The target is an Arm DNA-binding domain-containing protein from Flavobacteriales, and the sequence used here may be one domain of it. Its binding site combines a stretch of strand, neighboring loops and helical surface, with aromatic and aliphatic side chains lying among charged and polar ones.

Target sequence: MEIHKLNLLFIISRSRTNKQGLAPINCRLTYKEQRKQFATGLFIKPIHWQNSEQRAHPPNEENNFINTQVSLIQKALFTFYSSKIRNKI

The binder is an antibody Fv with this starting sequence: VH: EVQLVESGGSVVQPGRALRLSCAASGITLSTGQLYWVRQAPGKGLEWLGVIYGYYNLIYYADSVKGRFTISRDNSKNTLYLQMNSLRIEDTAVYYCAKFNVFYEPFSLFSIVWGQGTTVTVSS VL: QSVLTQPRSVSGSPGQSVTISCTGTSSDVGDEDFVSWYQQHPGKAPKFMIYDDFPANSGVPDRFSGSKSGNTASLIISGLQAEDEADYYCSSDPDTEDPVFGGGTQLTVL

Backbone model:
Amino acid sequence: MEIHKLNLLFIISRSRTNKQGLAPINCRLTYKEQRKQFATGLFIKPIHWQNSEQRAHPPNEENNFINTQVSLIQKALFTFYSSKIRNKI
Amino acid sequence: EVQLVESGGSVVQPGRALRLSCAASGITLSTGQLYWVRQAPGKGLEWLGVIYGYYNLIYYADSVKGRFTISRDNSKNTLYLQMNSLRIEDTAVYYCAKFNVFYEPFSLFSIVWGQGTTVTVSS
Amino acid sequence: QSVLTQPRSVSGSPGQSVTISCTGTSSDVGDEDFVSWYQQHPGKAPKFMIYDDFPANSGVPDRFSGSKSGNTASLIISGLQAEDEADYYCSSDPDTEDPVFGGGTQLTVL
């Protein structure tokens, strides 16, 4: 049985930074060597994004909201792809 | 059950104002991407604007910018469209919609649409 | 304002495949831009079908799929059925200041 891992990367679209200094966050996923990307609907000041940690910093109300949503998206995607593996029939 | 229900559509004269409501049940409107869309009789769909609930980011289509205002009342779980200076070309069915990016319920991506409310602008 | 161009109409026979195109600029339909697809039967609200190339999970048959190449997004309907007769709209990414629907495509099943 081949093991296929879901890999997620949240990407800041810095070129799309708006007049309020907020840039959209996209999610790139890789599964079975195929890459897909979607808009999360989340926005962040680019200086607050720690790309190596894949999280917003420093802690504050806005950044805590972003980190909660990022975690929910991760959980949903991992659950969905785990279900596809177990329910392949 | 997740449901959006629009209301407030009526027949009005040009230059008048009208407020549409979109009441949500089974889903909160305090976060996420919330839209107004319209469709004139026999025509295609038109995005009117979006509110990103957490960010207070609101964008309007050029056709309605300055005349229409999107707002939300979290205590009533209701989205609003205030339409001022109505024109004959604003005659349409008006829909609200919510886009979801995360798993809910059993869907990675979903848009919940209301059934629409009709606005007719005529003299 | 951006323009997304769809054919006015497309037809096919039951059991066959049809493709509905949605053409824009590279800034509207390129690899980094998300395109969504909606089905609308007469007198009904639009139904969300496809986000980029992700299908809706439930209520959308797996015979519906999306793809992109260059500046063109495509909705592909295989195994065409009578109930697929409807209007179909593409849309650019609504998280910009100027999202747009395509003009719509009327699908007829002969």

Numbering runs sequentially along each chain and follows no antibody scheme. Binder residues are marked heavy or light, and all others belong to the target. Nothing here has been measured: structures and outcomes alike are computed predictions. Each mutant is made from, and compared with, the best design so far, called the baseline.

The first mutant is light D52N + light F54S, both in CDR-L2. Light D52 only grazes Q37, whereas light F54 lies against L29, K36 and F38. So altered, the binder has a looser predicted grip on the target, and the baseline stands. No reliable pose emerges. Serine probably cannot cover the surface that the ring covers, although either substitution could be responsible.

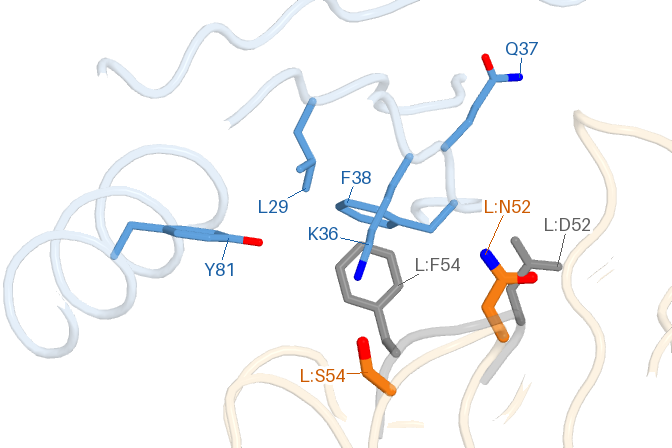
Light F54S + light D52N is overlaid on the earlier pose near L29, K36 and F38, with old side chains gray, new ones orange and target residues blue. Dashes in these pictures mark polar contacts in a single prediction; the description keeps to bonds found in a majority of the models.

Heavy T31A + heavy L57T changes a CDR-H1 threonine that touches F65 and a CDR-H2 leucine that rests on L22 and F43. When the pair is modeled, the complex is greatly destabilized, and the binder cannot be placed with confidence. Both side chains shrink, so lost nonpolar contact at either site is a plausible cause.

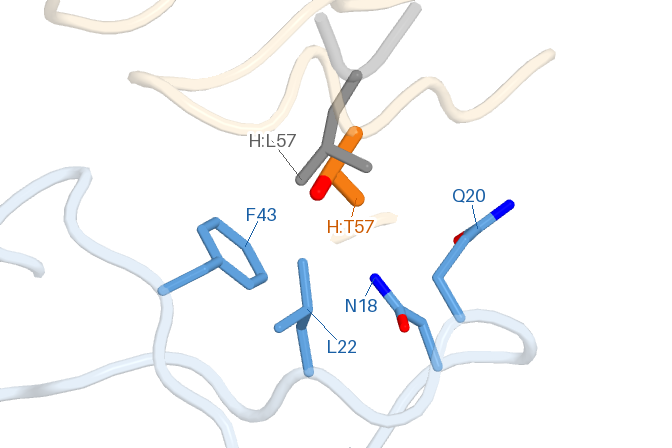
Heavy L57T is shown with N18, Q20, L22 and F43.

Light D33N removes the charge from a CDR-L1 aspartate that forms a salt bridge with R16. Should it be adopted, the target is expected to be held about equally tightly, so the baseline is kept. The asparagine has no lasting partner, while light D53 gains a backbone hydrogen bond to K36. This salt bridge appears dispensable.

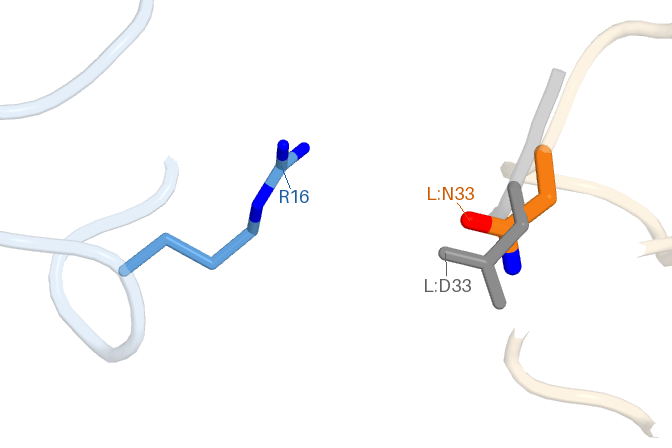
Light D33N is shown beside R16.

In heavy Y52D + light S27D, aspartates replace a CDR-H2 tyrosine that leans on F43 and a CDR-L1 serine at the edge of R16. Predicted recognition of the target is far poorer in this mutant, which yields no dependable pose. Putting a carboxylate where a ring meets F43 is likely to be costly, but the two substitutions are not separated.

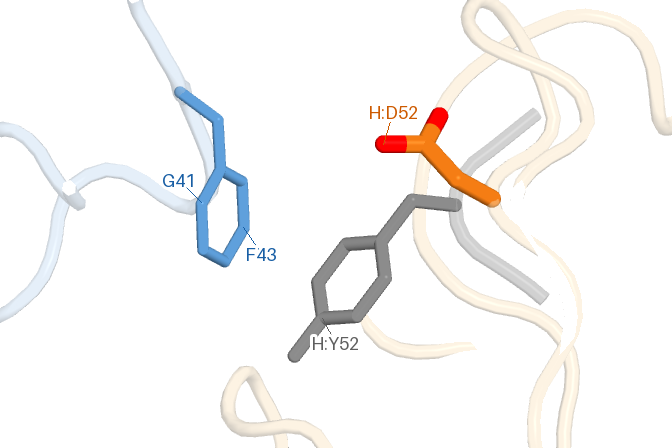
Heavy Y52D is shown with G41 and F43.

Light F54W enlarges the CDR-L2 ring that contacts L29, K36 and F38. The mutant is predicted to bind about as strongly as the baseline and is not carried forward. Tryptophan keeps those neighbors and adds Q37, including a hydrogen bond to its backbone. Heavy F102 gains A76 and L77, but heavy V101 leaves T40 and heavy L108 leaves L77, so gains and losses may cancel.

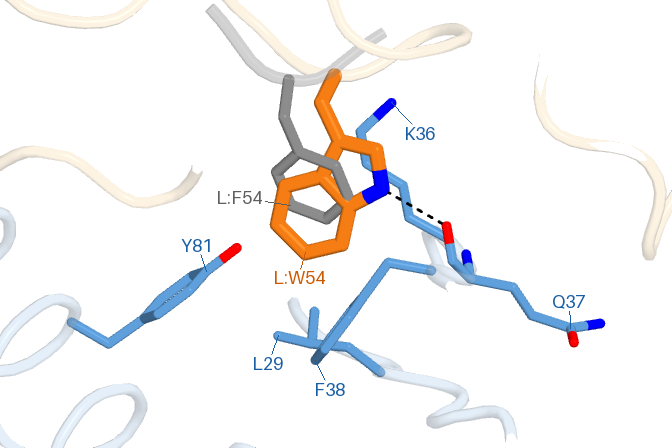
Light F54W is shown among L29, K36, Q37, F38 and Y81.

Heavy L57K + light Y51N replaces the leucine on L22 and F43 together with a framework tyrosine that touches F38. The computed effect on binding is strongly unfavorable, and no trustworthy pose is available to inspect. Each substitution brings a charged or polar group to a hydrophobic patch, where it would probably give up water for little return.

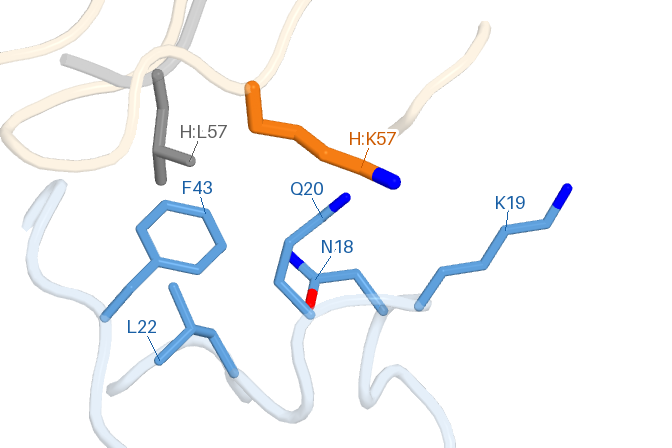
Heavy L57K is shown near N18, Q20, L22 and F43.

Heavy Y55W acts on a CDR-H2 tyrosine that contacts L42, F43 and F65 and hydrogen bonds to the F43 backbone. The binder's predicted grip is thereby tightened, and this mutant becomes the baseline. Tryptophan retains the packing, reaches L22 and I66 as well, and hydrogen bonds to E62, although heavy V101 loses T40. The larger indole seems to fill the hydrophobic space between loop and helix more completely while still offering a hydrogen bond donor.

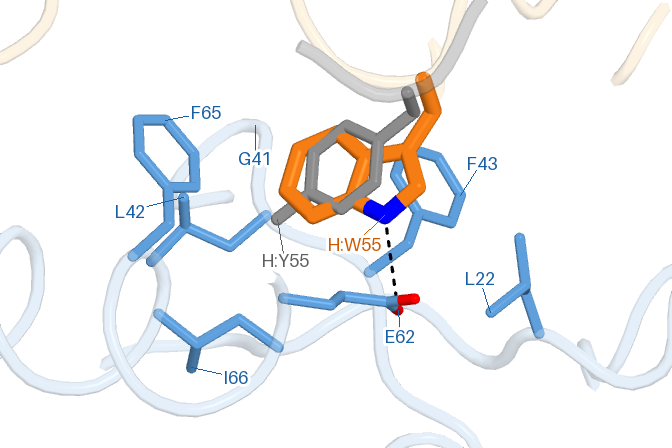
Heavy Y55W is shown with L22, L42, F43, E62, F65 and I66.

Heavy L57E changes only the leucine that covers L22 and F43. In the model, the complex is severely destabilized. Glutamate still touches F43 and forms a hydrogen bond with N18, and light D52 now meets K36, but the L22 contact is gone. A new hydrogen bond apparently cannot pay for lost packing and a charge beside nonpolar side chains.

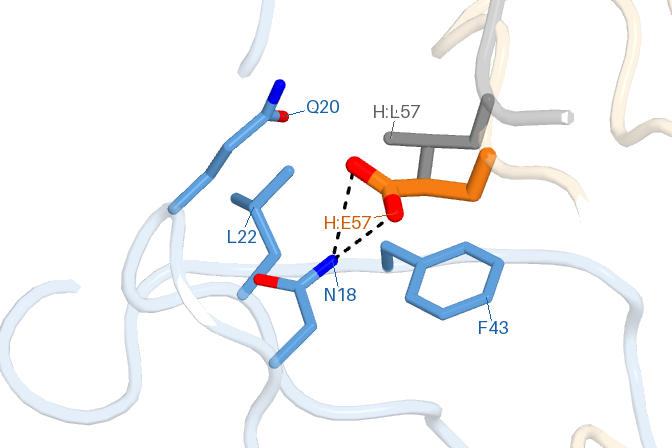
Heavy L57E is shown with N18, Q20, L22 and F43.

Heavy Y52D + light Y51F alters the tyrosines that lie on F43 and F38, respectively. Were it adopted, the target would be held far more weakly, according to the prediction. The pose is too uncertain to read. The light substitution removes only a hydroxyl, and both mutants containing heavy Y52D fare badly, so suspicion falls on the aspartate, though it is not tested alone.

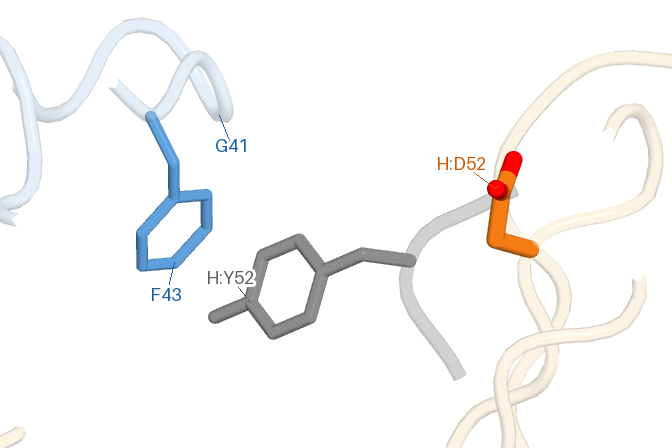
Heavy Y52D is overlaid on the earlier pose beside G41 and F43.

Heavy Y59D shortens a CDR-H2 side chain that hydrogen bonds to N18. Modeled recognition is much poorer in this mutant. The aspartate makes no consistent contact, and a new bond from heavy W55 to the F43 backbone does not compensate. Tyrosine's reach probably matters, and the added charge may also be unwelcome.

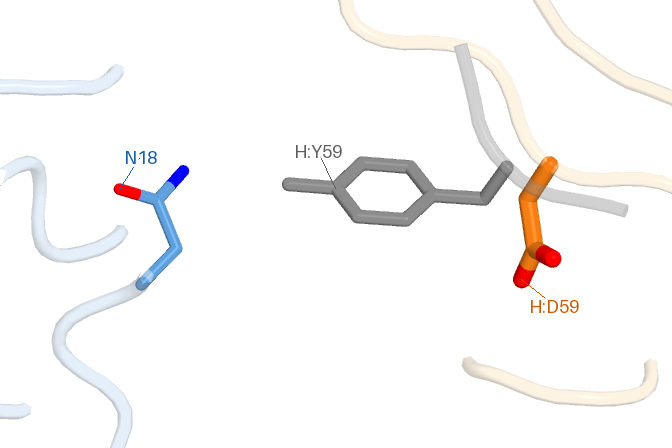
Heavy Y59D is shown beside N18.

Light E32Y + light D33N replaces adjacent acids in CDR-L1. Light E32 only brushes Q37, and in the present baseline light D33 has no regular partner. The mutant is predicted to bind more strongly than the baseline and takes its place. Light Y32 lies along R35 and K36 and forms a backbone-to-backbone hydrogen bond with Q37, which light N33 just reaches. Light D52 also meets K36, and heavy W55 bonds to the F43 backbone. An aromatic ring suits the long stems of arginine and lysine, and may help seat the loop along the strand. The earlier neutrality of light D33N points toward the tyrosine, but that comparison involves a different baseline.

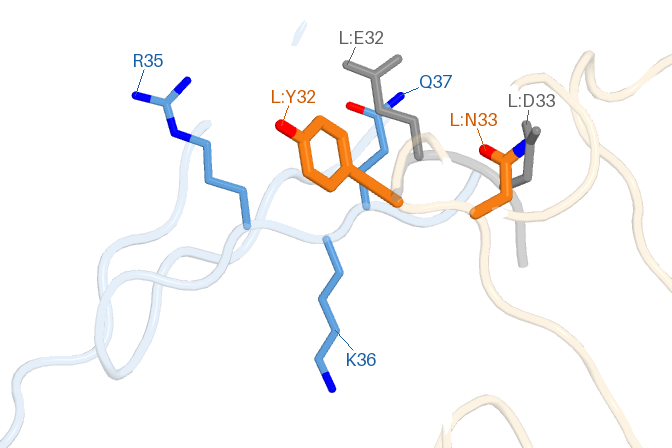
Light E32Y + light D33N is shown near R35, K36 and Q37, with the old binder overlaid on the new pose.

Heavy W55Y + light N57Y reverts the tryptophan that spans L22, L42, F43, F65 and I66, and changes a CDR-L2 asparagine with no persistent contact. The predicted effect on binding is unfavorable, so the tryptophan stays. Heavy Y55 lacks the contacts with L22 and I66 and the bond to E62, while light Y57 finds no partner. This agrees with the earlier preference for the larger ring.

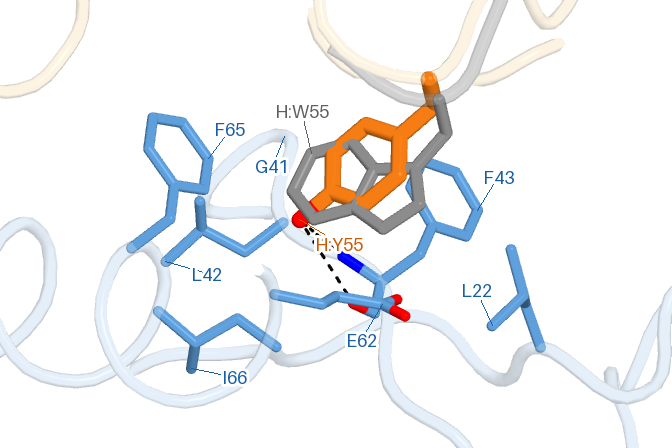
Heavy W55Y is shown with L22, L42, F43, E62, F65 and I66.

Heavy F102V + light D95N involves CDR-H3 and CDR-L3. The phenylalanine sits on L72, I73 and A76, and the aspartate lies against R16 in a salt bridge. With these substitutions the computed grip tightens, and both enter the baseline. Heavy V102 has no stable contact, whereas light N95 touches A39 and hydrogen bonds to its backbone. Further hydrogen bonds join heavy Y59 to N18, light N33 to Q37, and the light F34 backbone to that of Q37. An amide can donate a hydrogen bond where a carboxylate cannot, and the smaller valine may let the binder settle toward the strand. The gain belongs to the pair.

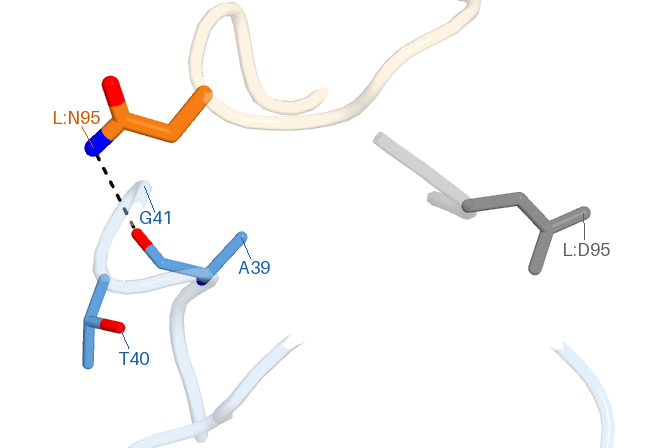
Light D95N is shown near A39, T40 and G41, with the old binder overlaid on the new pose.

Heavy S110F puts a ring in place of a CDR-H3 serine that makes no sustained contact. When it is modeled, the complex is essentially unaffected, and the serine is kept. Phenylalanine does not engage the target either, which suggests that added hydrophobic surface is of little use without something to cover.

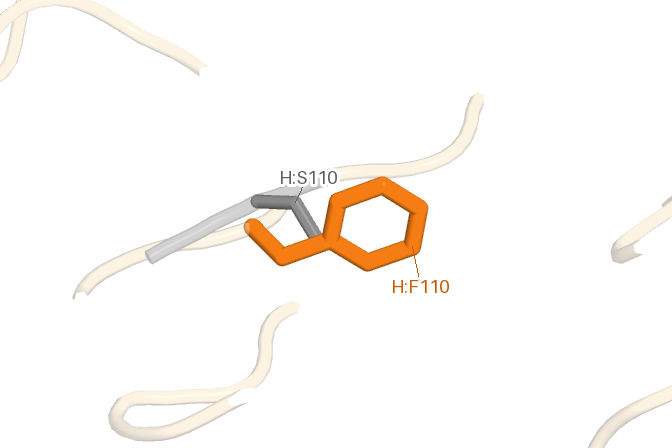
Heavy S110F is shown with no target residue close enough to draw.

Heavy Y52R + light F34Y changes the tyrosine now resting on G41 and F43, and a CDR-L1 phenylalanine that contacts L29, K36, Q37 and F38 and pairs with the Q37 backbone. Should the pair be adopted, the target is expected to be held far more weakly. Heavy R52 scarcely reaches F43, and light Y34 loses L29 while still bonding to the Q37 backbone. Among other shifts, heavy W55 loses F65 and its bond to F43. Disturbed packing around CDR-H2 may explain the result, but the added hydroxyl in the light chain could contribute.

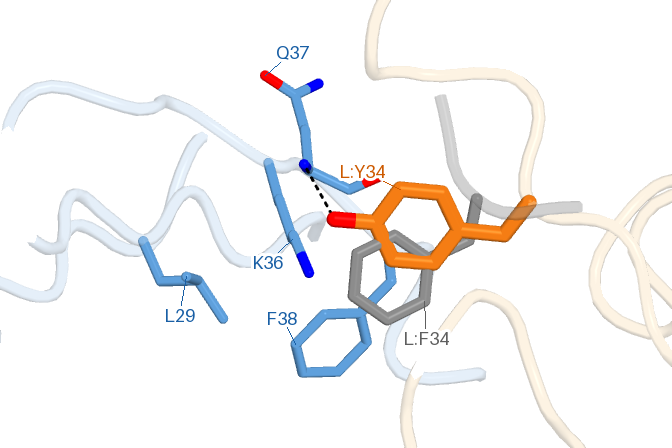
Light F34Y is shown with L29, K36, Q37 and F38.

Heavy Y54M + light N33P replaces a CDR-H2 tyrosine on E62 and F65 and the asparagine that bonds to Q37. Predicted recognition remains about the same, and the baseline is retained. Methionine covers E61, E62 and F65, while proline only skims Q37. The bond from heavy W55 to E62 and a salt bridge from light D98 to R16 disappear, perhaps offset by new packing that includes heavy V101 on L72 and heavy L108 on F38. In this pairing, a flexible nonpolar chain seems able to stand in for the ring.

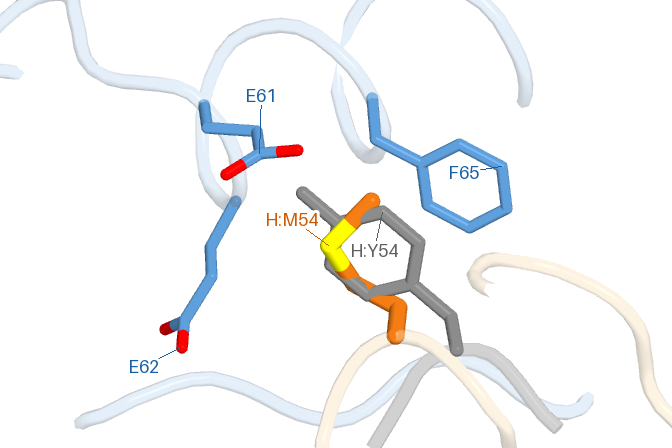
Heavy Y54M is shown with E61, E62 and F65.

Light D93N + light N95Y alters CDR-L3 residues that each hydrogen bond to the A39 backbone. The mutant is computed to bind less strongly than the baseline. Light N93 makes only glancing contact with F38 and A39, and light Y95 touches A39 without bonding to it. The bonds from light N33 and light F34 to Q37 also vanish, as does the contact of light F54 with L77. The hydrogen bonds along this strand may therefore depend on one another.

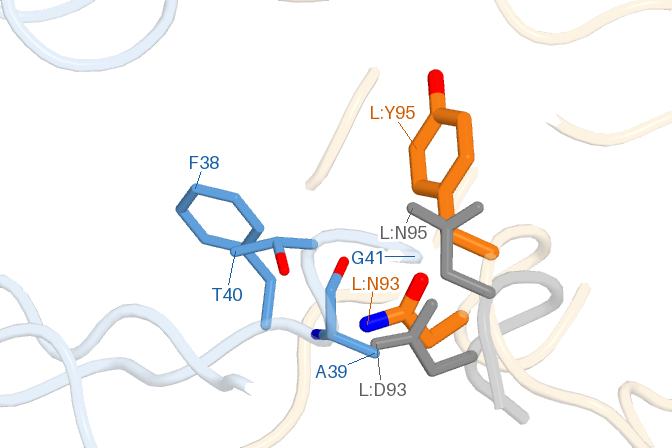
Light D93N + light N95Y is shown with F38, A39, T40 and G41.

The best design carries heavy Y55W + heavy F102V + light E32Y + light D33N + light D95N. It is predicted to bind far better than the starting antibody, and its interface is modeled with confidence.

Final sequence: VH: EVQLVESGGSVVQPGRALRLSCAASGITLSTGQLYWVRQAPGKGLEWLGVIYGYWNLIYYADSVKGRFTISRDNSKNTLYLQMNSLRIEDTAVYYCAKFNVVYEPFSLFSIVWGQGTTVTVSS VL: QSVLTQPRSVSGSPGQSVTISCTGTSSDVGDYNFVSWYQQHPGKAPKFMIYDDFPANSGVPDRFSGSKSGNTASLIISGLQAEDEADYYCSSDPNTEDPVFGGGTQLTVL

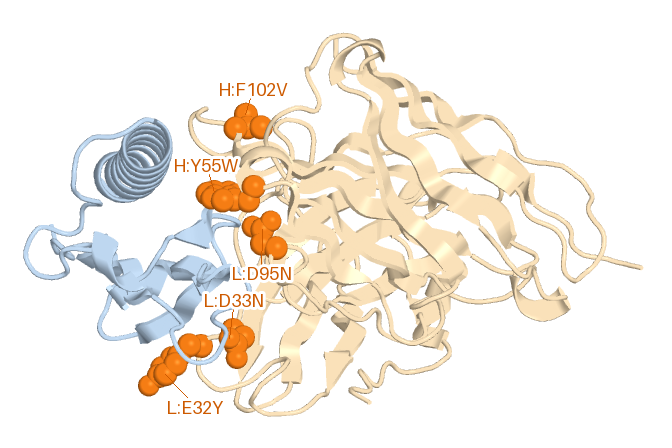
The whole final complex is shown with the target pale blue, the binder pale orange and side chains that differ from the start as orange spheres.

Against this target, the predictions favor hydrophobic cover for L22, L42, F43, F65 and I66, supplied mainly by CDR-H2. Heavy W55 is preferred to tyrosine, with aromatic heavy Y52 and aliphatic heavy L57 beside it and heavy Y59 reaching to N18. Heavy Y103 and heavy L108 cover the helix around A76, while heavy F109 and light Y51 meet F38. Light F54 ends up against L77, F80 and Y81, and in the starting design tryptophan serves about as well at that position.

Along the strand from R35 to A39, the predictions favor rings combined with backbone hydrogen bonds: light Y32 and light F34 pair with Q37, and the short polar side chains of light D93 and light N95 meet A39. Acids sit opposite basic residues, with light D52 and light D53 at K36 and light E97 and light D98 at R16, though not every salt bridge appears necessary. The models argue against acids in place of heavy L57 or heavy Y59 and, on the evidence of paired substitutions, against a charge in place of heavy Y52, small polar replacements for the contacting rings, and disruption of the hydrogen bonds to A39.